# Side-chain preferences of a nanobody designed against a bacterial histidine kinase

The target is a histidine kinase from Pseudomonadota, and the sequence used here may represent a single domain of it. The site is a helical surface in its C-terminal half, where nonpolar side chains lie among acidic and other polar ones.

Target sequence: MQLDLALLSELQEVMDDEFVELIETYIDDSTLRLAQVKDAVERGDGVGLRQSAHSMKGSSSNIGATSLAEILKLLEAAGMHNNLSEAQGLMDAVCAEHFHVCEALKKLYLGT

The binder is a 112-residue nanobody (VHH) that starts as: EVQLVESGGGLVQAGGSLRLSCVASGIGFNLKYMAWYRQPPGNERDWVATIILDETYYADSVKGRFTVSRDNAKNTLYLQMNSLEPEDTATYYCWDPRRYIWGQGTLVTVSS

In silico complex, binder last:
């Protein structure tokens, strides 16, 4: 797991009271997007895979989840190639990284 | 120019072991995001194992029998295959998803 704590600290200082809402929104939104990624791979939907991976990559980059964003970039490419075998090789990794990112964010900023 | 070259394949009896190597040639190459795939005769390429940073992931059919590892000083990815079964017969490929580079493959034949 790679999480850019310097970026998150800067966001926290700039956003103040709104920072916790950002983190909560990211966790909820990324969980929905990951379910969409999984569903697209299961259904063989390359367009759906590309779109959901792209969206989740953008928000993950914005909160400094750099390893997660890189895996999502690779999933986006698998969707663009319409090659779901490549996506299958990345699914365990993206799920594990997302879990670890969300657990770290909860511990750092949400008191859980 | 960056290339991936697999080696270590051959004929082995069921229950035996092999270690495959994948040497990356080229300056500045790192092995942080790598995978092993295999193509059984007459079939599509199947995912075997993935290494992302220091985390490893395995297809269910090879868990507990196969281990992926990396030696960054030698620029080499390894696949240790134990308790080989006839269904493990395939051409094995290493893959760099970030550069979209496949190796040439090395043939593993497991006889019963």
């Amino acid at each position: 797991m790679q999480l850019d704590l310097a970026l998150l600290s800067e966001l926290q200082e700039v956003m103040d009271d709104e920072f916790v809402e950002l983190i909560e929104t990211y966790i909820d939104d990324s969980t929905l997007r990951l379910a969409q990624v999984k569903d697209a791979v299961e259904r063989g939907d390359g367009v759906g895979l590309r779109q959901s991976a792209h969206s989740m990559k953008g928000s993950s980059s914005n909160i400094g989840a750099t390893s997660l964003a890189e895996i999502l970039k690779l999933l986006e490419a698998a969707g663009m190639h319409n090659n779901l075998s490549e996506a299958q090789g990345l699914m365990d990794a993206v799920c594990a990284e997302h879990f670890h990112v969300c657990e770290a964010l909860k511990k750092l900023y949400l008191g859980t | 120019e960056v290339q991936l070259v697999e080696s270590g394949g051959g004929l082995v009896q069921a229950g035996g072991s092999l270690r495959l190597s994948c040497v990356a040639s080229g300056i500045g190459f790192n092995l942080k995001y790598m995978a092993w795939y295999r193509q059984p005769p007459g079939n599509e390429r199947d995912w075997v194992a993935t290494i992302i940073l220091d985390e490893t992931y395995y297809a269910d059919s090879v868990k507990g029998r196969f281990t992926v590892s990396r030696d960054n000083a030698k620029n080499t990815l390894y696949l240790q295959m134990n308790s080989l079964e006839p269904e493990d017969t395939a051409t094995y490929y290493c893959w760099d998803p970030r550069r979209y580079i496949w190796g040439q493959g090395t043939l593993v034949t497991v006889s019963s």

Numbering is sequential along each chain and follows no antibody scheme. At the outset, the binder's CDR1 meets target Glu70, CDR2 reaches Gln2, Ile71 and the helix from Gly89 to Ala96, and CDR3 covers Leu74, His81 and Glu86. In the framework, Tyr37 and the backbone of Arg45 hydrogen-bond to target Ser85, while Trp47 rests on target Gly89.

All structures and binding outcomes described here are computed rather than measured. Each step makes one replacement in the binder and is compared with the baseline, the best design up to that point.

## 1. Pro97Phe

Pro97, in CDR3, rests against target Leu74. Phenylalanine here brings a predicted gain and enters the baseline. Its ring keeps Leu74 and adds target Glu86, Gly89 and Leu90, probably filling space that proline leaves open. Elsewhere, binder Tyr33 gains contact with Leu74 and binder Tyr100 hydrogen-bonds to target His81, although Arg45 loses its bond to the target.

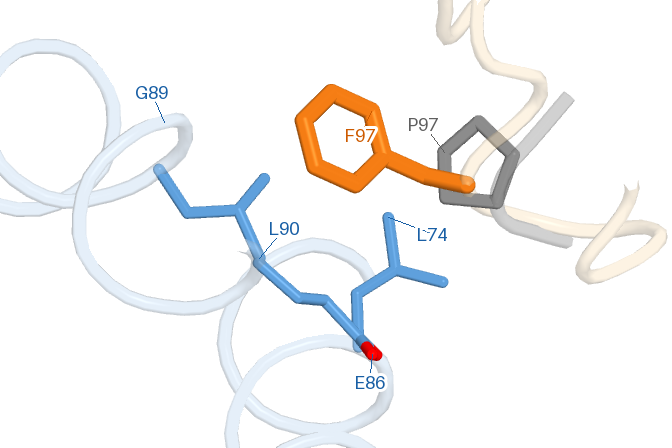
Pro97Phe beside target Leu74, Glu86, Gly89 and Leu90, with the old side chain gray, the new one orange and target residues blue. Each close-up shows one of several predicted models, with close polar atoms joined by dashes; only those that persist from model to model count as bonds in the text.

## 2. Tyr57Ser

Tyr57, in CDR2, lies along target Asp92, Ala93 and Ala96. With serine, predicted affinity is far lower. Only the Asp92 contact survives, the binder shifts, and its Trp95 and Tyr100 no longer lean on target Glu86. The broad ring may steady the binder by covering the two alanines.

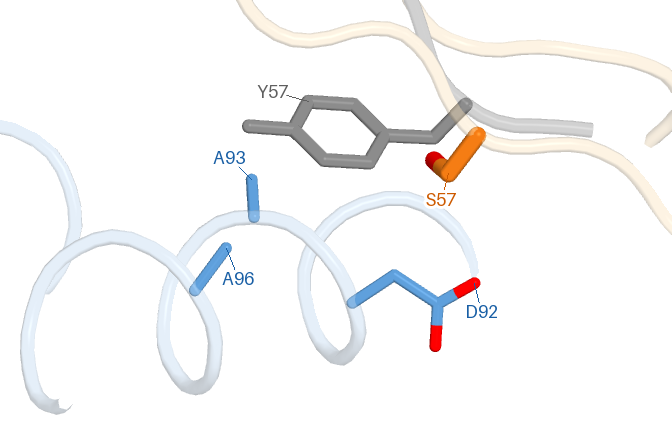
Tyr57Ser with target Asp92, Ala93 and Ala96.

## 3. Thr50Val

Thr50, in CDR2, hydrogen-bonds to the backbone of target Gly89. Valine causes a large predicted loss, and the binder cannot be placed reliably. Because valine has nearly the shape of threonine but lacks its hydroxyl, the missing hydrogen bond is the likely cause.

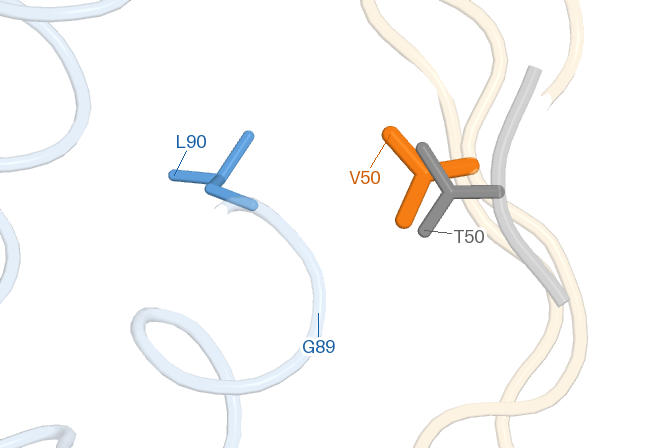
Thr50Val with target Gly89 and Leu90.

## 4. Phe97Leu

Leucine replaces the CDR3 phenylalanine that contacts target Leu74, Glu86, Gly89 and Leu90. Predicted affinity falls sharply, and no dependable arrangement of the complex emerges. Hydrophobicity alone appears insufficient here, perhaps because a branched side chain cannot reproduce the fit of a flat ring.

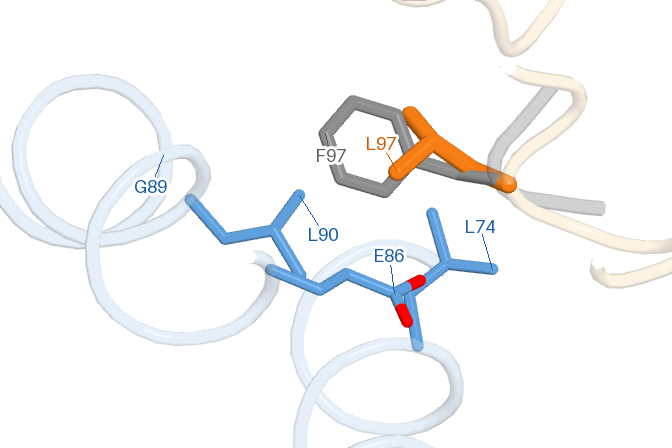
Phe97Leu with target Leu74, Glu86, Gly89 and Leu90.

## 5. Tyr100Arg

Tyr100, in CDR3, lies against target His81 and Glu86 and hydrogen-bonds to both. Predicted affinity is higher with arginine, which joins Phe97 in the baseline. Arg100 preserves the packing and hydrogen bond with His81 and forms a salt bridge with Glu86, while the backbone bond from binder Arg45 to target Ser85 returns. A long, positively charged donor plausibly suits the carboxylate better than a neutral hydroxyl does.

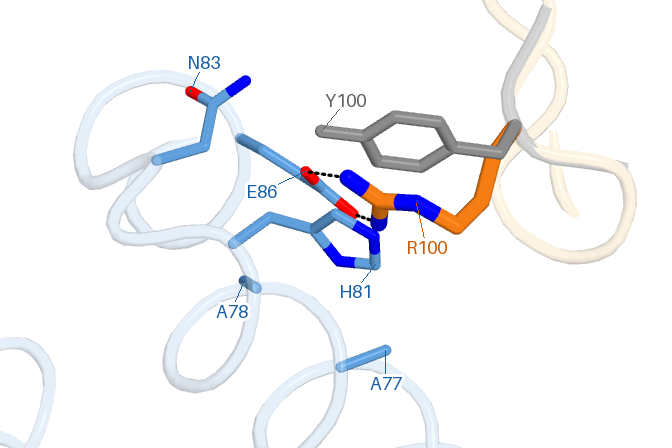
Tyr100Arg with target Ala77, Ala78, His81, Asn83 and Glu86.

## 6. Tyr57Met

Methionine takes the place of the CDR2 tyrosine spanning target Asp92, Ala93 and Ala96. The result is a large predicted loss. Met57 reaches Asp92 and Ala93 but misses Ala96, suggesting that a flexible chain covers this helix less well than an aromatic ring.

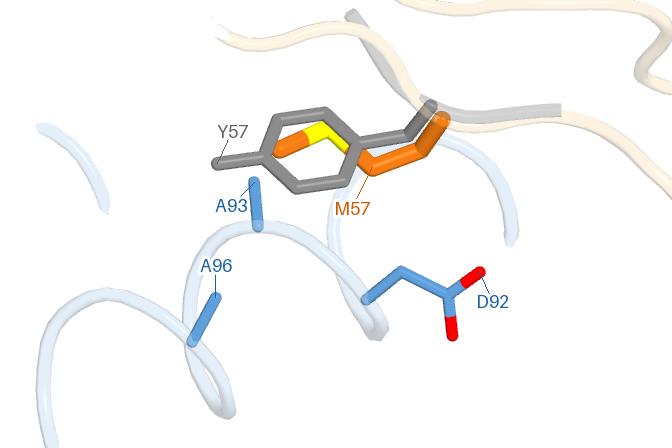
Tyr57Met with target Asp92, Ala93 and Ala96.

## 7. Ile52Val

Ile52, in CDR2, contacts target Ile71. Shortening it to valine leaves predicted affinity essentially unchanged, so the baseline keeps isoleucine. Val52 retains Ile71 and adds target Ala93, while binder Phe97 loses contact with target Glu86. These small changes may offset each other.

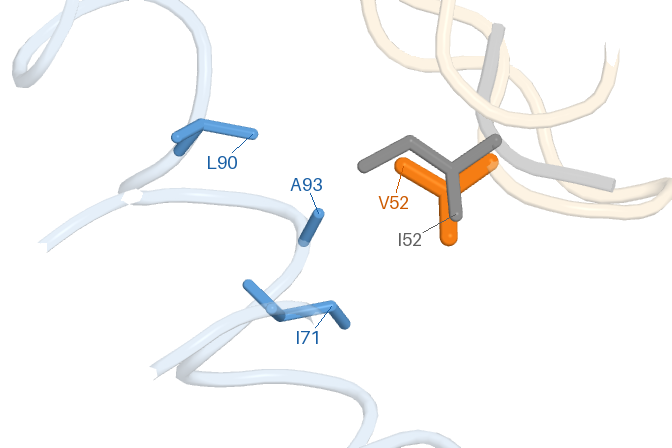
Ile52Val with target Ile71, Leu90 and Ala93.

## 8. Arg100His

Arg100, in CDR3, packs against and hydrogen-bonds to target His81, and pairs with target Glu86. Histidine gives a predicted loss. It still touches His81 but makes neither the hydrogen bond nor the salt bridge, probably because it is shorter and mostly uncharged.

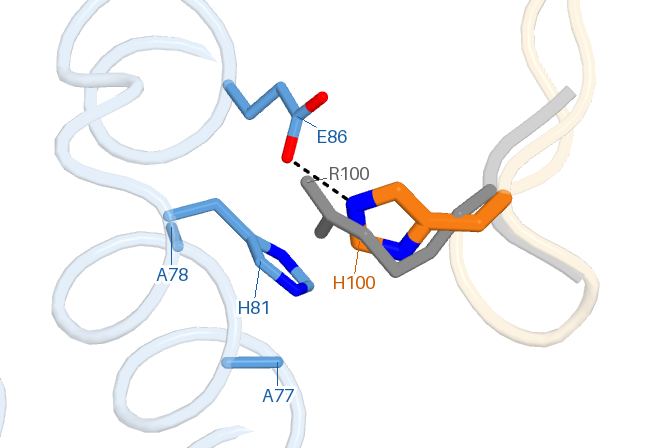
Arg100His with target Ala77, Ala78, His81 and Glu86.

## 9. Phe97Pro

This step restores the original CDR3 proline, removing the ring that meets target Leu74, Glu86, Gly89 and Leu90. Predicted affinity is lower. Proline reaches only Leu74, and a baseline salt bridge between binder Arg98 and target Glu70 disappears. The wider reach of phenylalanine thus seems to matter with Arg100 present as well.

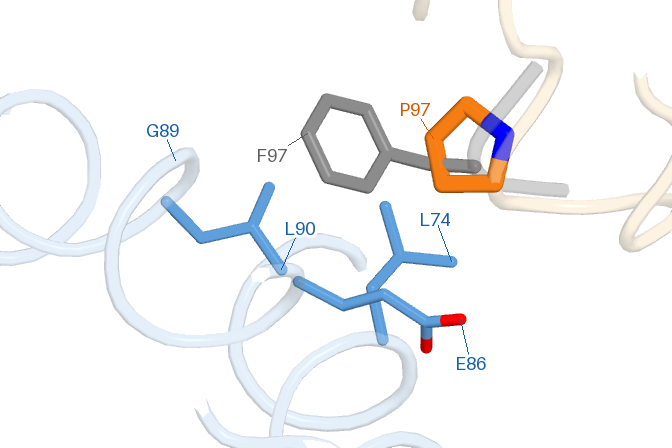
Phe97Pro with target Leu74, Glu86, Gly89 and Leu90.

## 10. Tyr33Ile

Tyr33, in CDR1, sits against target Glu70 and Leu74. A predicted loss follows its replacement by isoleucine. Ile33 touches the same residues, so the contacts do not explain the difference.

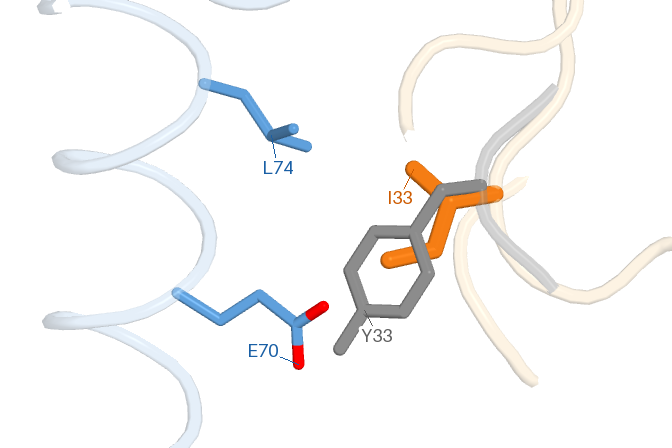
Tyr33Ile with target Glu70 and Leu74.

## 11. Phe97Arg

Arginine is introduced where Phe97 of CDR3 lies among target Leu74, Glu86, Gly89 and Leu90. The predicted loss is large, with no trustworthy placement of the binder. Although Glu86 is close, burying a flexible, charged side chain against the leucines is probably costly.

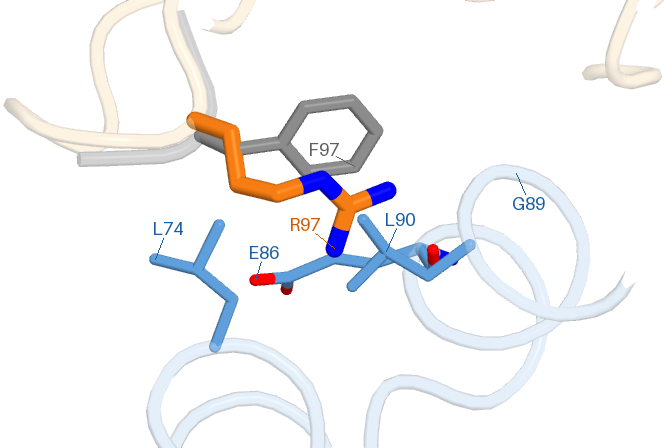
Phe97Arg, laid onto the baseline's pose, with target Leu74, Glu86, Gly89 and Leu90.

## 12. Arg100Val

Valine replaces the CDR3 arginine that links target His81 and Glu86. Predicted affinity is much lower. Val100 remains against His81 but offers neither a charge nor a side-chain hydrogen bond. Leaving these polar residues beside a short, wholly nonpolar group may account for the size of the loss.

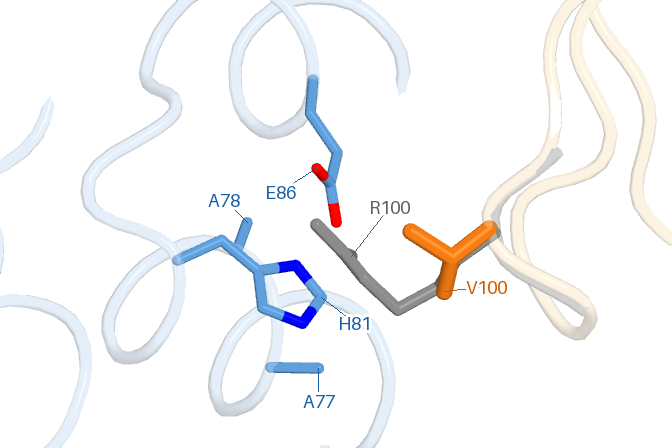
Arg100Val with target Ala77, Ala78, His81 and Glu86.

## 13. Tyr58Ile

Tyr58, in CDR2, only grazes target Asp92. Isoleucine makes no appreciable difference to predicted affinity and is not carried forward. Its contact with Asp92 is equally marginal, which suggests that this side chain contributes little to the interface.

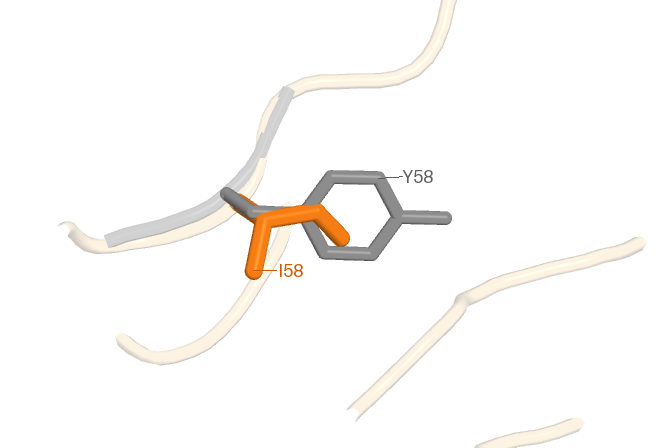
Tyr58Ile, with no target residue near enough to be drawn.

## 14. Phe97Gly

Glycine removes the CDR3 side chain that touches target Leu74, Glu86, Gly89 and Leu90. Predicted affinity drops steeply. Gly97 scarcely reaches Leu74, and although binder Trp95 now meets Leu90, binder Arg45 loses its backbone bond to target Ser85. An unfilled space and a looser loop are both plausible causes.

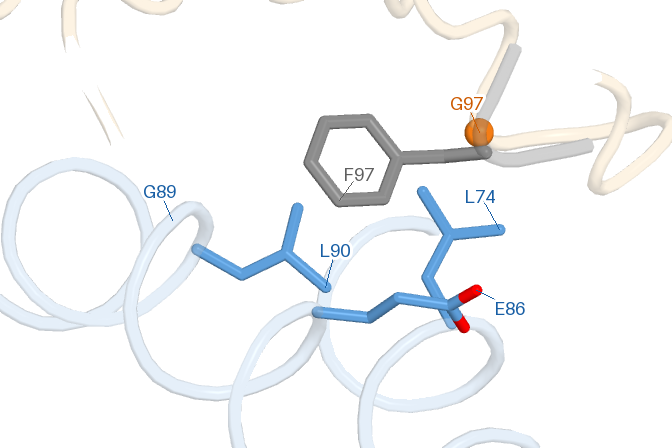
Phe97Gly with target Leu74, Glu86, Gly89 and Leu90.

## 15. Arg100Ser

Arg100, the CDR3 partner of target His81 and Glu86, becomes serine. This produces a predicted loss. Ser100 merely brushes His81, the salt bridge is gone, and binder Phe97 loses contact with Glu86. Serine can form hydrogen bonds, but appears too short to do so across this gap.

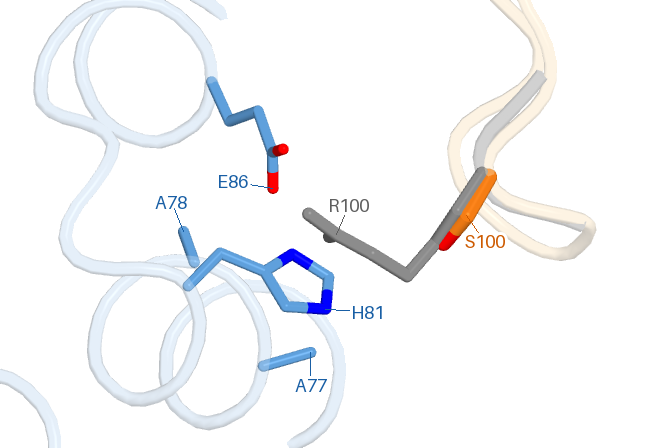
Arg100Ser with target Ala77, Ala78, His81 and Glu86.

## 16. Thr50Tyr

Tyrosine replaces the CDR2 threonine that bonds to the backbone of target Gly89. Predicted affinity is far lower, and the binder's position becomes uncertain. Taken with the valine result, this suggests a need for a hydroxyl on a small side chain, since tyrosine holds its own much farther out and may crowd the helix.

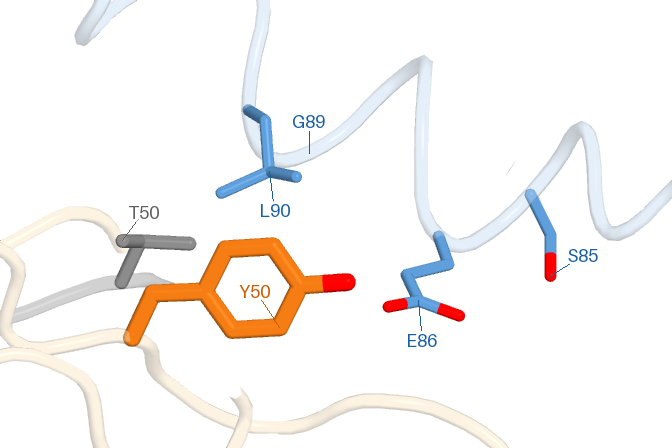
Thr50Tyr with target Ser85, Glu86, Gly89 and Leu90.

## 17. Tyr57Phe

Phenylalanine removes just the hydroxyl from the CDR2 ring lying on target Asp92, Ala93 and Ala96. Predicted affinity holds about level, and tyrosine stays in the baseline. Phe57 keeps all these contacts, implying that the ring is the important feature. Binder Ile52 also gains contact with Ala93, while binder Glu55 hydrogen-bonds to target His100 but approaches the like charge of target Glu97.

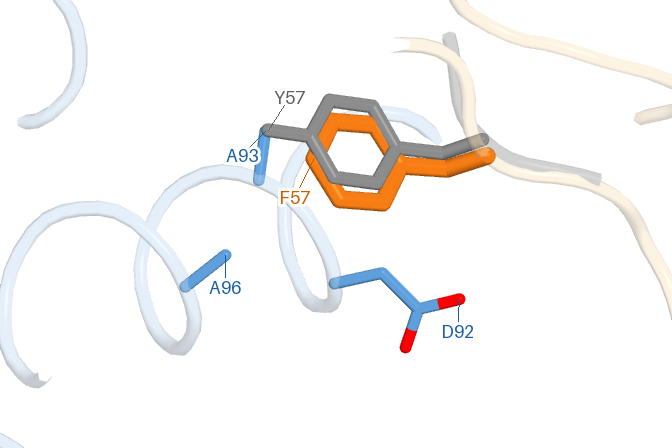
Tyr57Phe with target Asp92, Ala93 and Ala96.

## 18. Tyr33Pro

Proline replaces the CDR1 tyrosine that contacts target Glu70 and Leu74. A large predicted loss results. Pro33 keeps only Leu74, and binder Tyr37 loses a hydrogen bond to the backbone of target Glu86, although binder Leu53 gains contacts with target Ser67 and Ile71. Besides removing the aromatic ring, proline may distort the local backbone, which would explain why it fares worse than isoleucine.

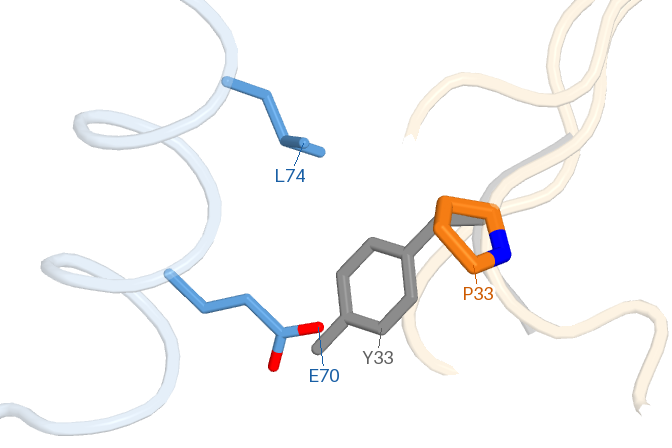
Tyr33Pro with target Glu70 and Leu74.

## 19. Phe97His

Histidine is substituted for the CDR3 phenylalanine set against target Leu74, Glu86, Gly89 and Leu90. Predicted affinity is lower. His97 holds the leucines but loses Glu86 and Gly89, so its smaller, more polar ring seems to be only a partial substitute.

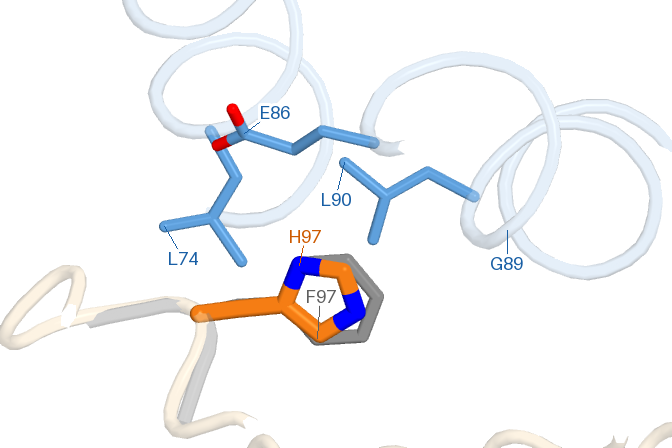
Phe97His with target Leu74, Glu86, Gly89 and Leu90.

## The resulting design and what the target favors

The best design is Pro97Phe/Tyr100Arg. Its predicted affinity is far higher than that of the starting nanobody, and its interface is modelled with confidence.

Final sequence: EVQLVESGGGLVQAGGSLRLSCVASGIGFNLKYMAWYRQPPGNERDWVATIILDETYYADSVKGRFTVSRDNAKNTLYLQMNSLEPEDTATYYCWDFRRRIWGQGTLVTVSS

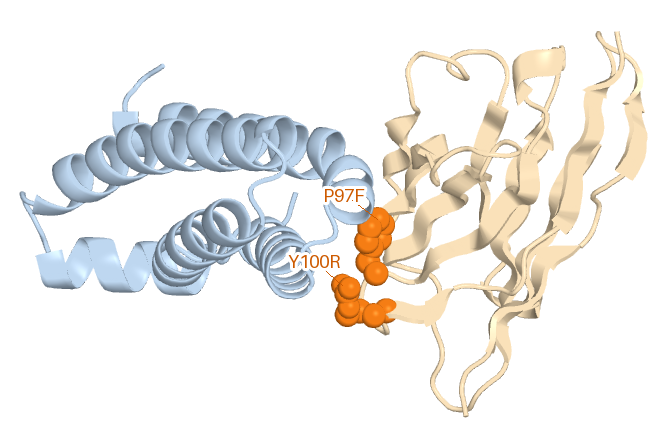
The whole final complex, with the target pale blue, the binder pale orange and the side chains that differ from the start as orange spheres.

The predictions favor a CDR3 that combines nonpolar packing with charge complementarity. At binder position 97, phenylalanine best covers the patch around target Leu74 and Leu90. The other cyclic residues tried, histidine and proline, give predicted losses, and leucine, arginine and glycine give large ones. At position 100, arginine is preferred, apparently because it can both hydrogen-bond to target His81 and form a salt bridge with target Glu86. Tyrosine, histidine, serine and especially valine do less well.

Outside CDR3, the predictions favor keeping what the starting binder offers. Position 50 calls for threonine, whose hydroxyl meets the backbone of target Gly89, and tolerates neither valine nor tyrosine. Position 57 calls for an aromatic ring, tyrosine or phenylalanine, across target Asp92, Ala93 and Ala96, and position 33 favors tyrosine over isoleucine and particularly proline. Positions 52 and 58 are more permissive, though each is tested with only one replacement. The final interface also includes framework Tyr37, Arg45 and Trp47, along with Trp95 and Arg98 of CDR3, whose preferences remain untested.

The changes to avoid, according to these predictions, are those that trade the aromatic rings at binder positions 33, 57 and 97 for smaller or more flexible groups, place a positive charge against the target's leucine patch, or remove the binder's polar links to target Glu86 and the Gly89 backbone.